The target was a bacterial clan AA aspartic protease.

Target sequence: MIHGNVFGLQAQINLIICLSEPANIEIECVVDTGFEGFLTLPPVVITELGLPYIARIDANLADNSSIGVNVHLATILWQGIEREVAVLAMGSRPLIGTALLADYHLSIDFCDGGTVIVDDIL

Starting nanobody (VHH), numbered sequentially along the chain: EVQLVESGGGLVQPGGSLTLSCAASGFTISDYFMAWYRQAPGKKRELVAGILDGDNTNYMDSVKGRFTISRDNAKNSVYLQMNSLRAEDTAVYYCAALSLYYPRLNYWGQGTLVTVSS

Predicted complex (target, then binder):
Amino acid sequence: MIHGNVFGLQAQINLIICLSEPANIEIECVVDTGFEGFLTLPPVVITELGLPYIARIDANLADNSSIGVNVHLATILWQGIEREVAVLAMGSRPLIGTALLADYHLSIDFCDGGTVIVDDIL
Amino acid sequence: EVQLVESGGGLVQPGGSLTLSCAASGFTISDYFMAWYRQAPGKKRELVAGILDGDNTNYMDSVKGRFTISRDNAKNSVYLQMNSLRAEDTAVYYCAALSLYYPRLNYWGQGTLVTVSS
């Protein structure tokens, strides 16, 4: 079970990124159910954390244009399990996508300080 | 049944070479980021080398210029050529298939031991 809160109508949760040095860190992420990937991080954050580069891909935007996006590898602690995930180097804030939410229940109370919960489907 | 099976590990002297192989069955590697990880006793598992497609490769700094990763999608296999081996390269080496874009499972092999010793 993961808990977070709504601020400014954005559902936010803390994500644990596993690093060899320093120890694990928490990064505040916005839950984005319109993003089909695992995780995006701003490029400056990726550089600060030293996440290894693995590829460059073309990402399609809503206007049918495409941009080149660097892909990095991160180890995260998600629902108590360490997992290697692809991180897209893009945007101004961290986003969690539906690839991480797959097979989980997401509950959001859309008010200031409203509860965000990611837990098992019952 | 999904499997990744590593082979080619063994005992080698410093300065020697080994080729590791990883054969995949029960799935097709073409859509996966294929990687070699290693784990020495008492250390965390670390990414050694990875390959997405032809020209998209990654190497940890200490192996650059010594190790080469390659993939053969037609043979559903991945290889790691290890040259100029050093004692610090001693570890269990694991083949991994990592899903980049989809909520598919990542797959891991059982590992092959590489020992670099006089």

Every structure and effect on binding described here was computed rather than measured.

The first step, S99N+Y101R+Y102N in the nanobody's CDR3, scored below the starting design. Binder Tyr101 had rested against target Ile57, whereas arginine only brushed target Glu36, Phe38 and Ala99. Positions 99 and 102 hardly touched the target before or after. Losing a ring beside a hydrophobic side chain was the likeliest cost, though the changes were not separated.

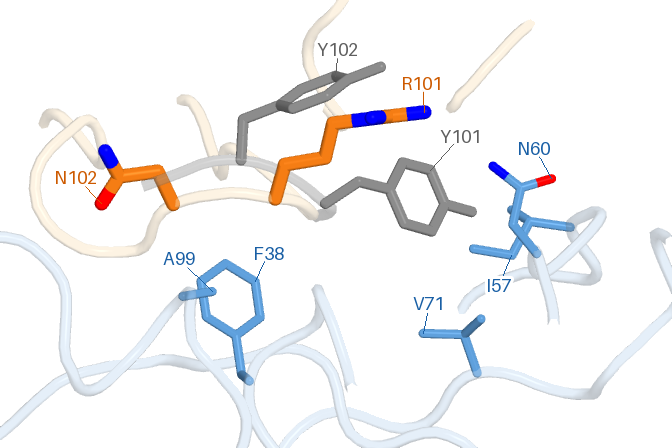
Y101R and Y102N near target Phe38, Ile57 and Ala99, with old side chains in gray, new ones in orange and target residues in blue. Only one of the repeated predictions is pictured each time, with dashes for its possible hydrogen bonds; the description keeps to bonds found in a majority of the models.

S99F+Y102F+N106S, also in CDR3, gave a large predicted loss. Binder Asn106 had hydrogen-bonded to the backbone of target Glu84, while Ser99 and Tyr102 only grazed target Phe38. The variant could not be placed reliably on the target, so its contacts offered no explanation.

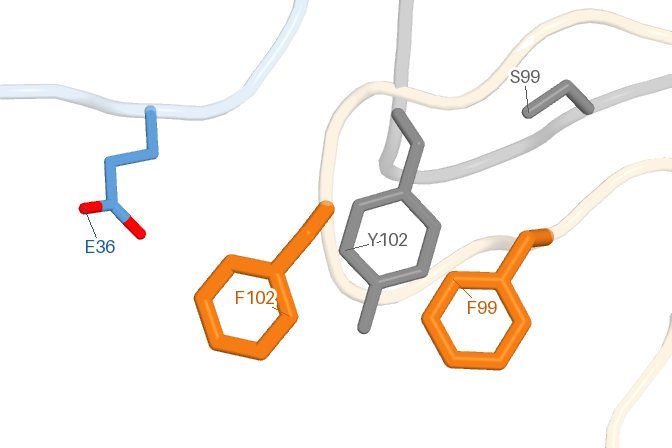
Y102F and S99F, shown with target Glu36.

Pairing a CDR2 change with one in CDR3, N56Y+L100Y was computed to be strongly unfavorable. Binder Asn56 had lain against target Ala55, and Leu100 against target Ile54 and Ala86. No dependable binding arrangement emerged. Tyrosine may have been too bulky at either site, but that remained a guess.

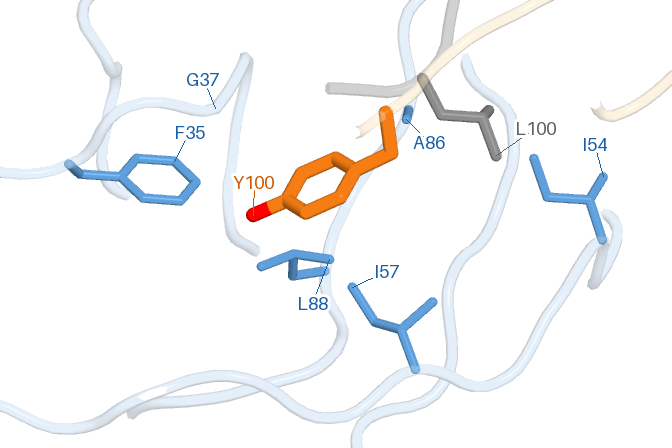
L100Y among target Ile54, Ile57, Ala86 and Leu88.

L52V+Y101N scored far below the starting design. In CDR2, Val52 settled against target Ala55, which leucine had scarcely reached. Binder Asn101, however, kept only glancing contacts where tyrosine had packed against target Ile57. As in the first step, this suggested that a polar side chain was a poor substitute for that ring.

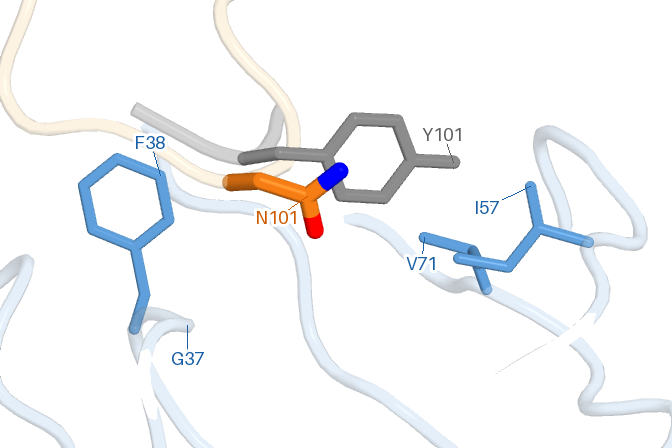
Y101N with target Gly37, Phe38, Ile57 and Val71.

The next step, L52Y+N58W+Y102L, brought a large predicted loss. Binder Tyr52 reached target Ala55 and Ile57, and Trp58 in CDR2 met target Pro52 while keeping a hydrogen bond to the backbone of target Tyr53. Binder Leu102 made little contact, and Pro103 left target Ala102. The interface looked richer on the whole, so the contacts did not account for the result.

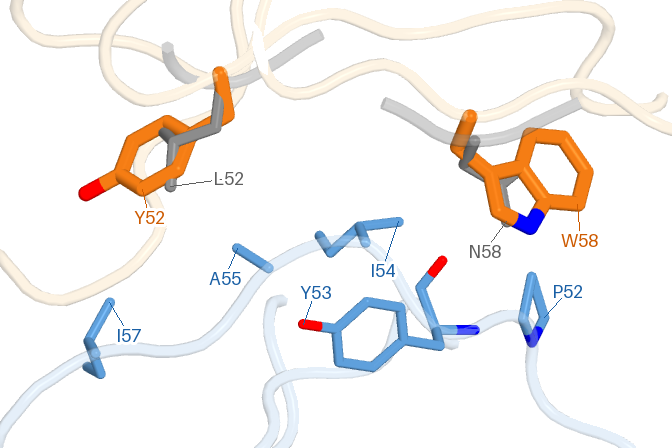
N58W and L52Y beside target Pro52, Tyr53, Ala55 and Ile57.

L52F+R104G scored about level with the starting design, which stayed in place. Binder Phe52 gained packing against target Ala55. In CDR3, Gly104 kept arginine's backbone hydrogen bond to target Arg83, an interaction that needs no side chain. Either the arginine side chain contributed little or the two changes offset each other.

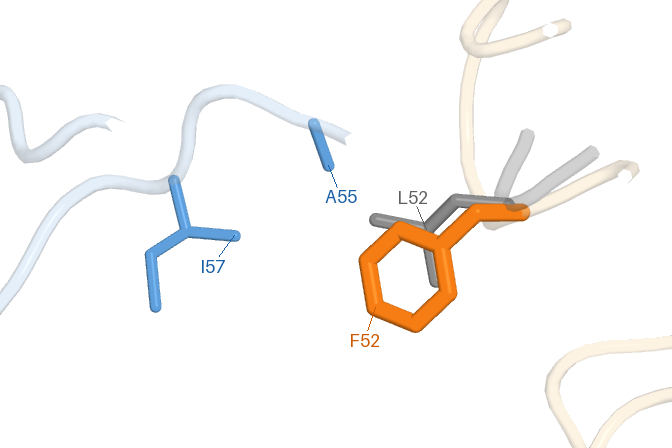
L52F next to target Ala55 and Ile57.

F33Y+Y102N produced a predicted gain and became the working design. In CDR1, Tyr33 lay against target Ile54 as phenylalanine had, preserving a ring on that hydrophobic strand residue. Binder Asn102 made a backbone hydrogen bond to target Arg83, where tyrosine had merely skimmed target Phe38, and binder Pro103 lost its contact with target Ala99. The loop may have settled differently, but neither change could be credited alone.

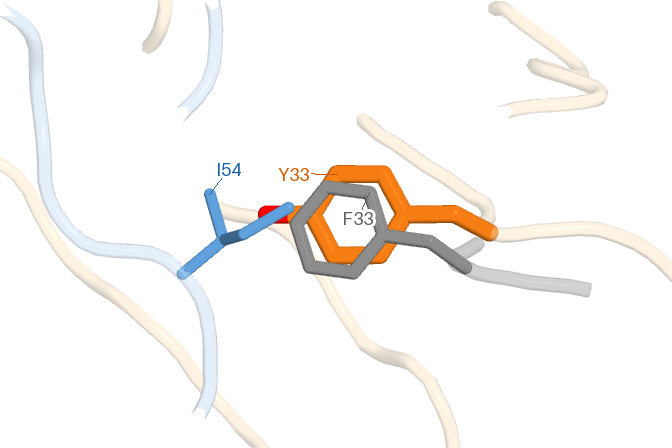
F33Y alongside target Ile54.

On that background, N56R+N58D+R104Y was computed to be highly unfavorable. Binder Asn56 had contacted target Ala55, Asn58 had engaged target Ile54 and the Tyr53 backbone, and Arg104 had made its backbone bond to target Arg83. The variant had no trustworthy modelled placement. New charges beside a largely nonpolar stretch of the target were one possible cause.

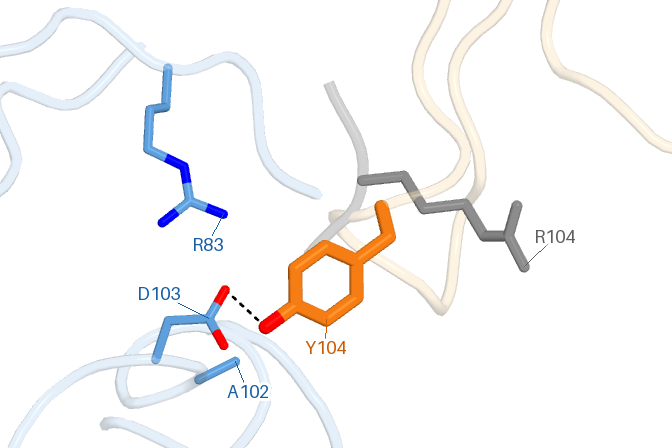
R104Y with target Arg83, Ala102 and Asp103.

D31G+Y33F+R104H scored below the working design. Position 31 in CDR1 had no lasting contact either way, and Phe33 still met target Ile54. Binder His104 hydrogen-bonded to target Asp103, but the backbone bonds from positions 102 and 104 to target Arg83 disappeared, along with some CDR3 packing on target Val85 and Ala86. That trade, or undoing the change at 33, may have been responsible.

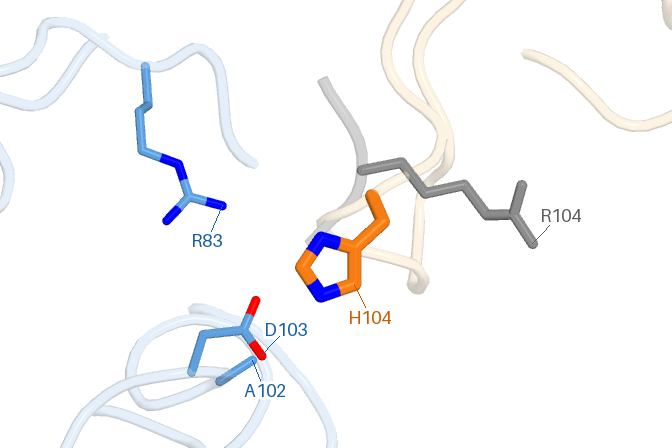
R104H near target Arg83, Ala102 and Asp103.

A predicted loss followed from N56Q+S99H. Binder Gln56 formed a hydrogen bond to the backbone of target Arg56. In the working design, binder Ser99 had a backbone bond to target Arg83, which His99 lacked. Binder Asn102 lost its bond to the same residue and neighboring packing loosened, so a disturbed CDR3 may have outweighed the new CDR2 bond.

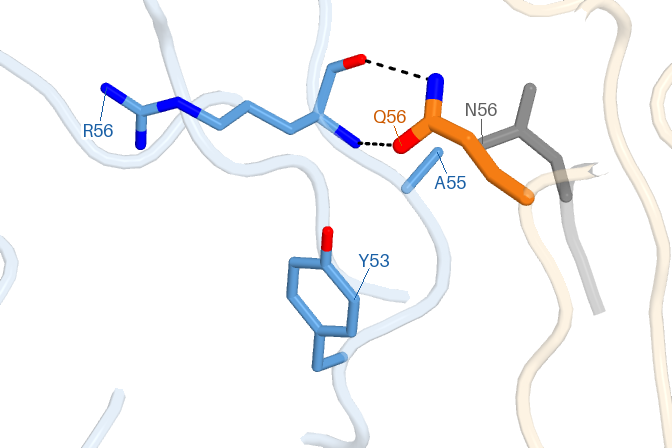
N56Q beside target Tyr53, Ala55 and Arg56.

L52Y+Y101F+R104Y was computed to be favorable, and all three changes were carried forward. Binder Tyr52 covered target Ala55 and Ile57, where leucine had made almost no contact. Phe101 lay against target Ile57 and Leu88, whereas tyrosine in the working design had sat on target Ala86. Tyr104 exchanged the backbone bond to target Arg83 for packing on target Ala102 and Asp103, plus a hydrogen bond to that aspartate.

The rings plausibly suited these nonpolar surfaces well enough to offset losses elsewhere, including binder Asn58's hydrogen bond. Their individual shares were unknown, and both L52Y and R104Y had appeared earlier in losing combinations.

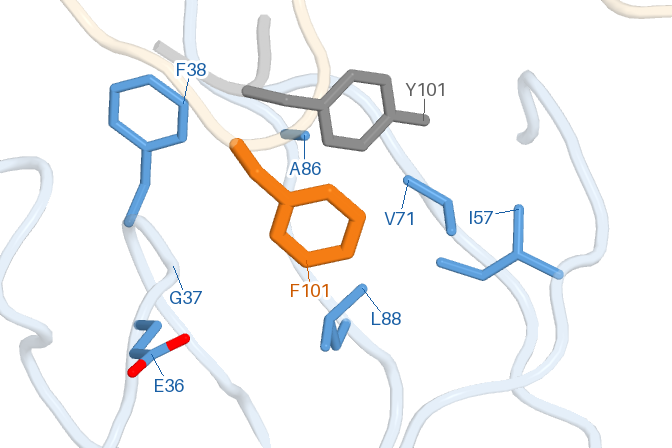
Y101F among target Phe38, Ile57, Ala86 and Leu88.

F101H alone scored far below the new working design. Histidine gave up the packing on target Ile57 and Leu88 and only skirted target Glu36, Phe38 and Ala99. A smaller, more polar ring apparently could not serve this hydrophobic patch, in keeping with the earlier arginine and asparagine variants.

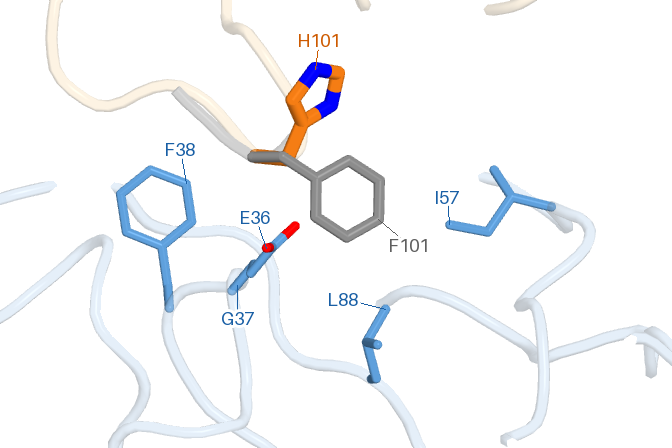
F101H with target Glu36, Phe38, Ile57 and Leu88.

Another single change, Y52R, gave a large predicted loss. Binder Tyr52 had spanned target Ala55 and Ile57, while arginine made only faint contact with target Ile54 and Ala55. A flexible, charged side chain seemed a poor replacement for a flat ring against this nonpolar strand.

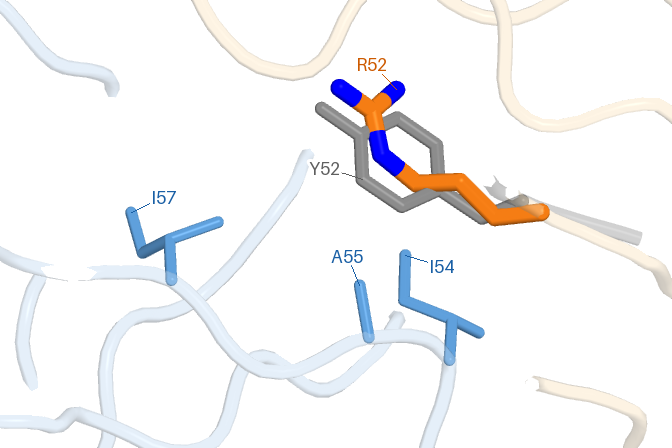
Y52R near target Ile54, Ala55 and Ile57.

In CDR3, L100Q+P103E was computed to be very unfavorable. Binder Leu100 had rested on target Ala86, and Pro103 on target Phe38 and Ala99. No reliable complex was obtained. Both changes put polar groups at nonpolar contacts, and removing proline may also have loosened the loop.

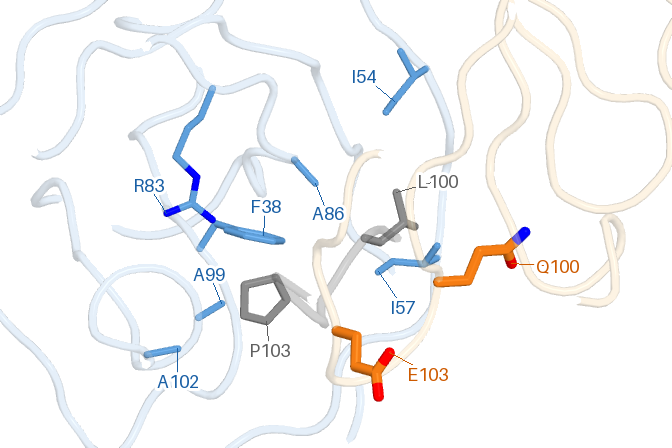
P103E and L100Q overlaid on the working design, with target Phe38, Ala86 and Ala99.

S99Y+L100R scored far below the working design. Binder Ser99 had only lightly touched target Phe38, while Leu100 supplied the contact with target Ala86. The variant's position on the target was uncertain. Every replacement of Leu100 had ended this way, although each came with a second change.

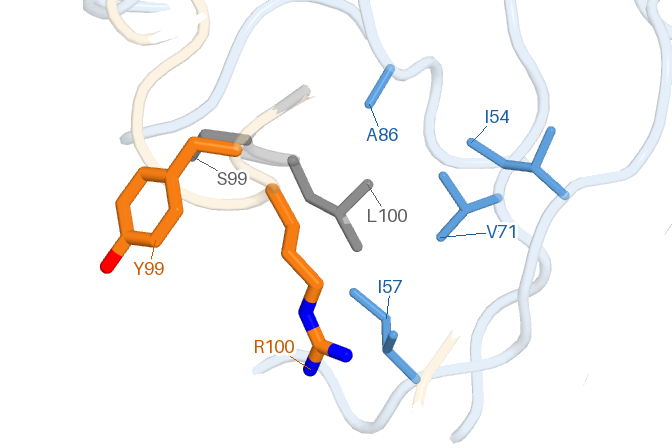
L100R and S99Y overlaid on the working design, with target Ile54, Ile57, Val71 and Ala86.

N56Q on its own scored above the working design and was kept. Binder Asn56 had by then only marginal contact with target residues 53 to 56. Glutamine, one methylene longer, packed against target Ala55 and Arg56 and hydrogen-bonded to the latter's backbone, so added reach probably explained the gain. This cast suspicion on S99H in the earlier pairing, though the background had also changed.

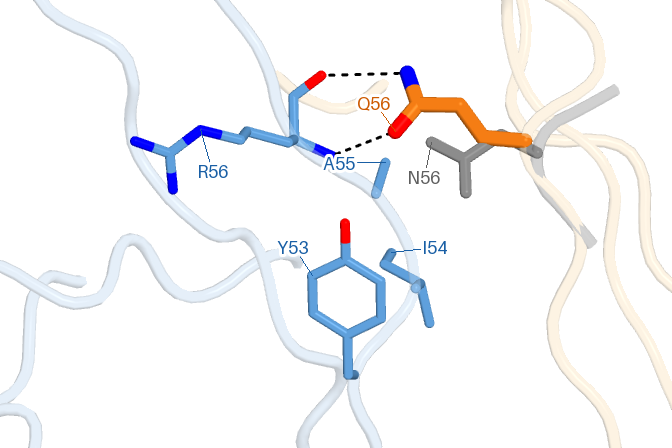
N56Q with target Tyr53, Ile54, Ala55 and Arg56.

The best design overall carried F33Y+L52Y+N56Q+Y101F+Y102N+R104Y. It scored far above the start, and its interface was predicted with confidence.

Final sequence: EVQLVESGGGLVQPGGSLTLSCAASGFTISDYYMAWYRQAPGKKRELVAGIYDGDQTNYMDSVKGRFTISRDNAKNSVYLQMNSLRAEDTAVYYCAALSLFNPYLNYWGQGTLVTVSS

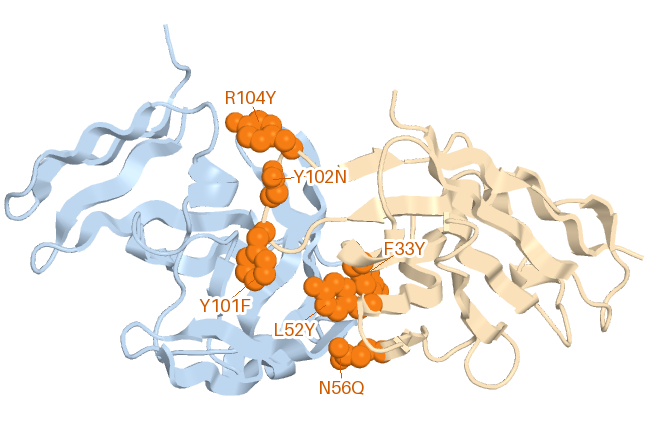
The whole final complex, with the target in pale blue, the binder in pale orange and side chains that differ from the start as orange spheres.

Taken together, the predictions favored a binder that covered the target's hydrophobic strands with rings and nonpolar side chains: Tyr33 on target Ile54, Tyr52 on target Ala55 and Ile57, Leu100 on target Ala86, and Phe101 on target Ile57 and Leu88. Binder Pro103 extended that surface to target Phe38 and Ala99, while framework Tyr37 and Trp108 lay against target Glu84. The favored polar contacts came from neutral residues that could both pack and hydrogen-bond, namely Gln56 at target Arg56 and Tyr104 at target Asp103.

The evidence was clearest at binder positions 52, 56 and 101, each tested by a single change. The predictions disfavored arginine at 52 and histidine at 101. With less certainty, because the changes came in groups, they also argued against arginine or asparagine at 101, larger residues in place of Ser99, and replacing Asn58, Leu100 or Pro103.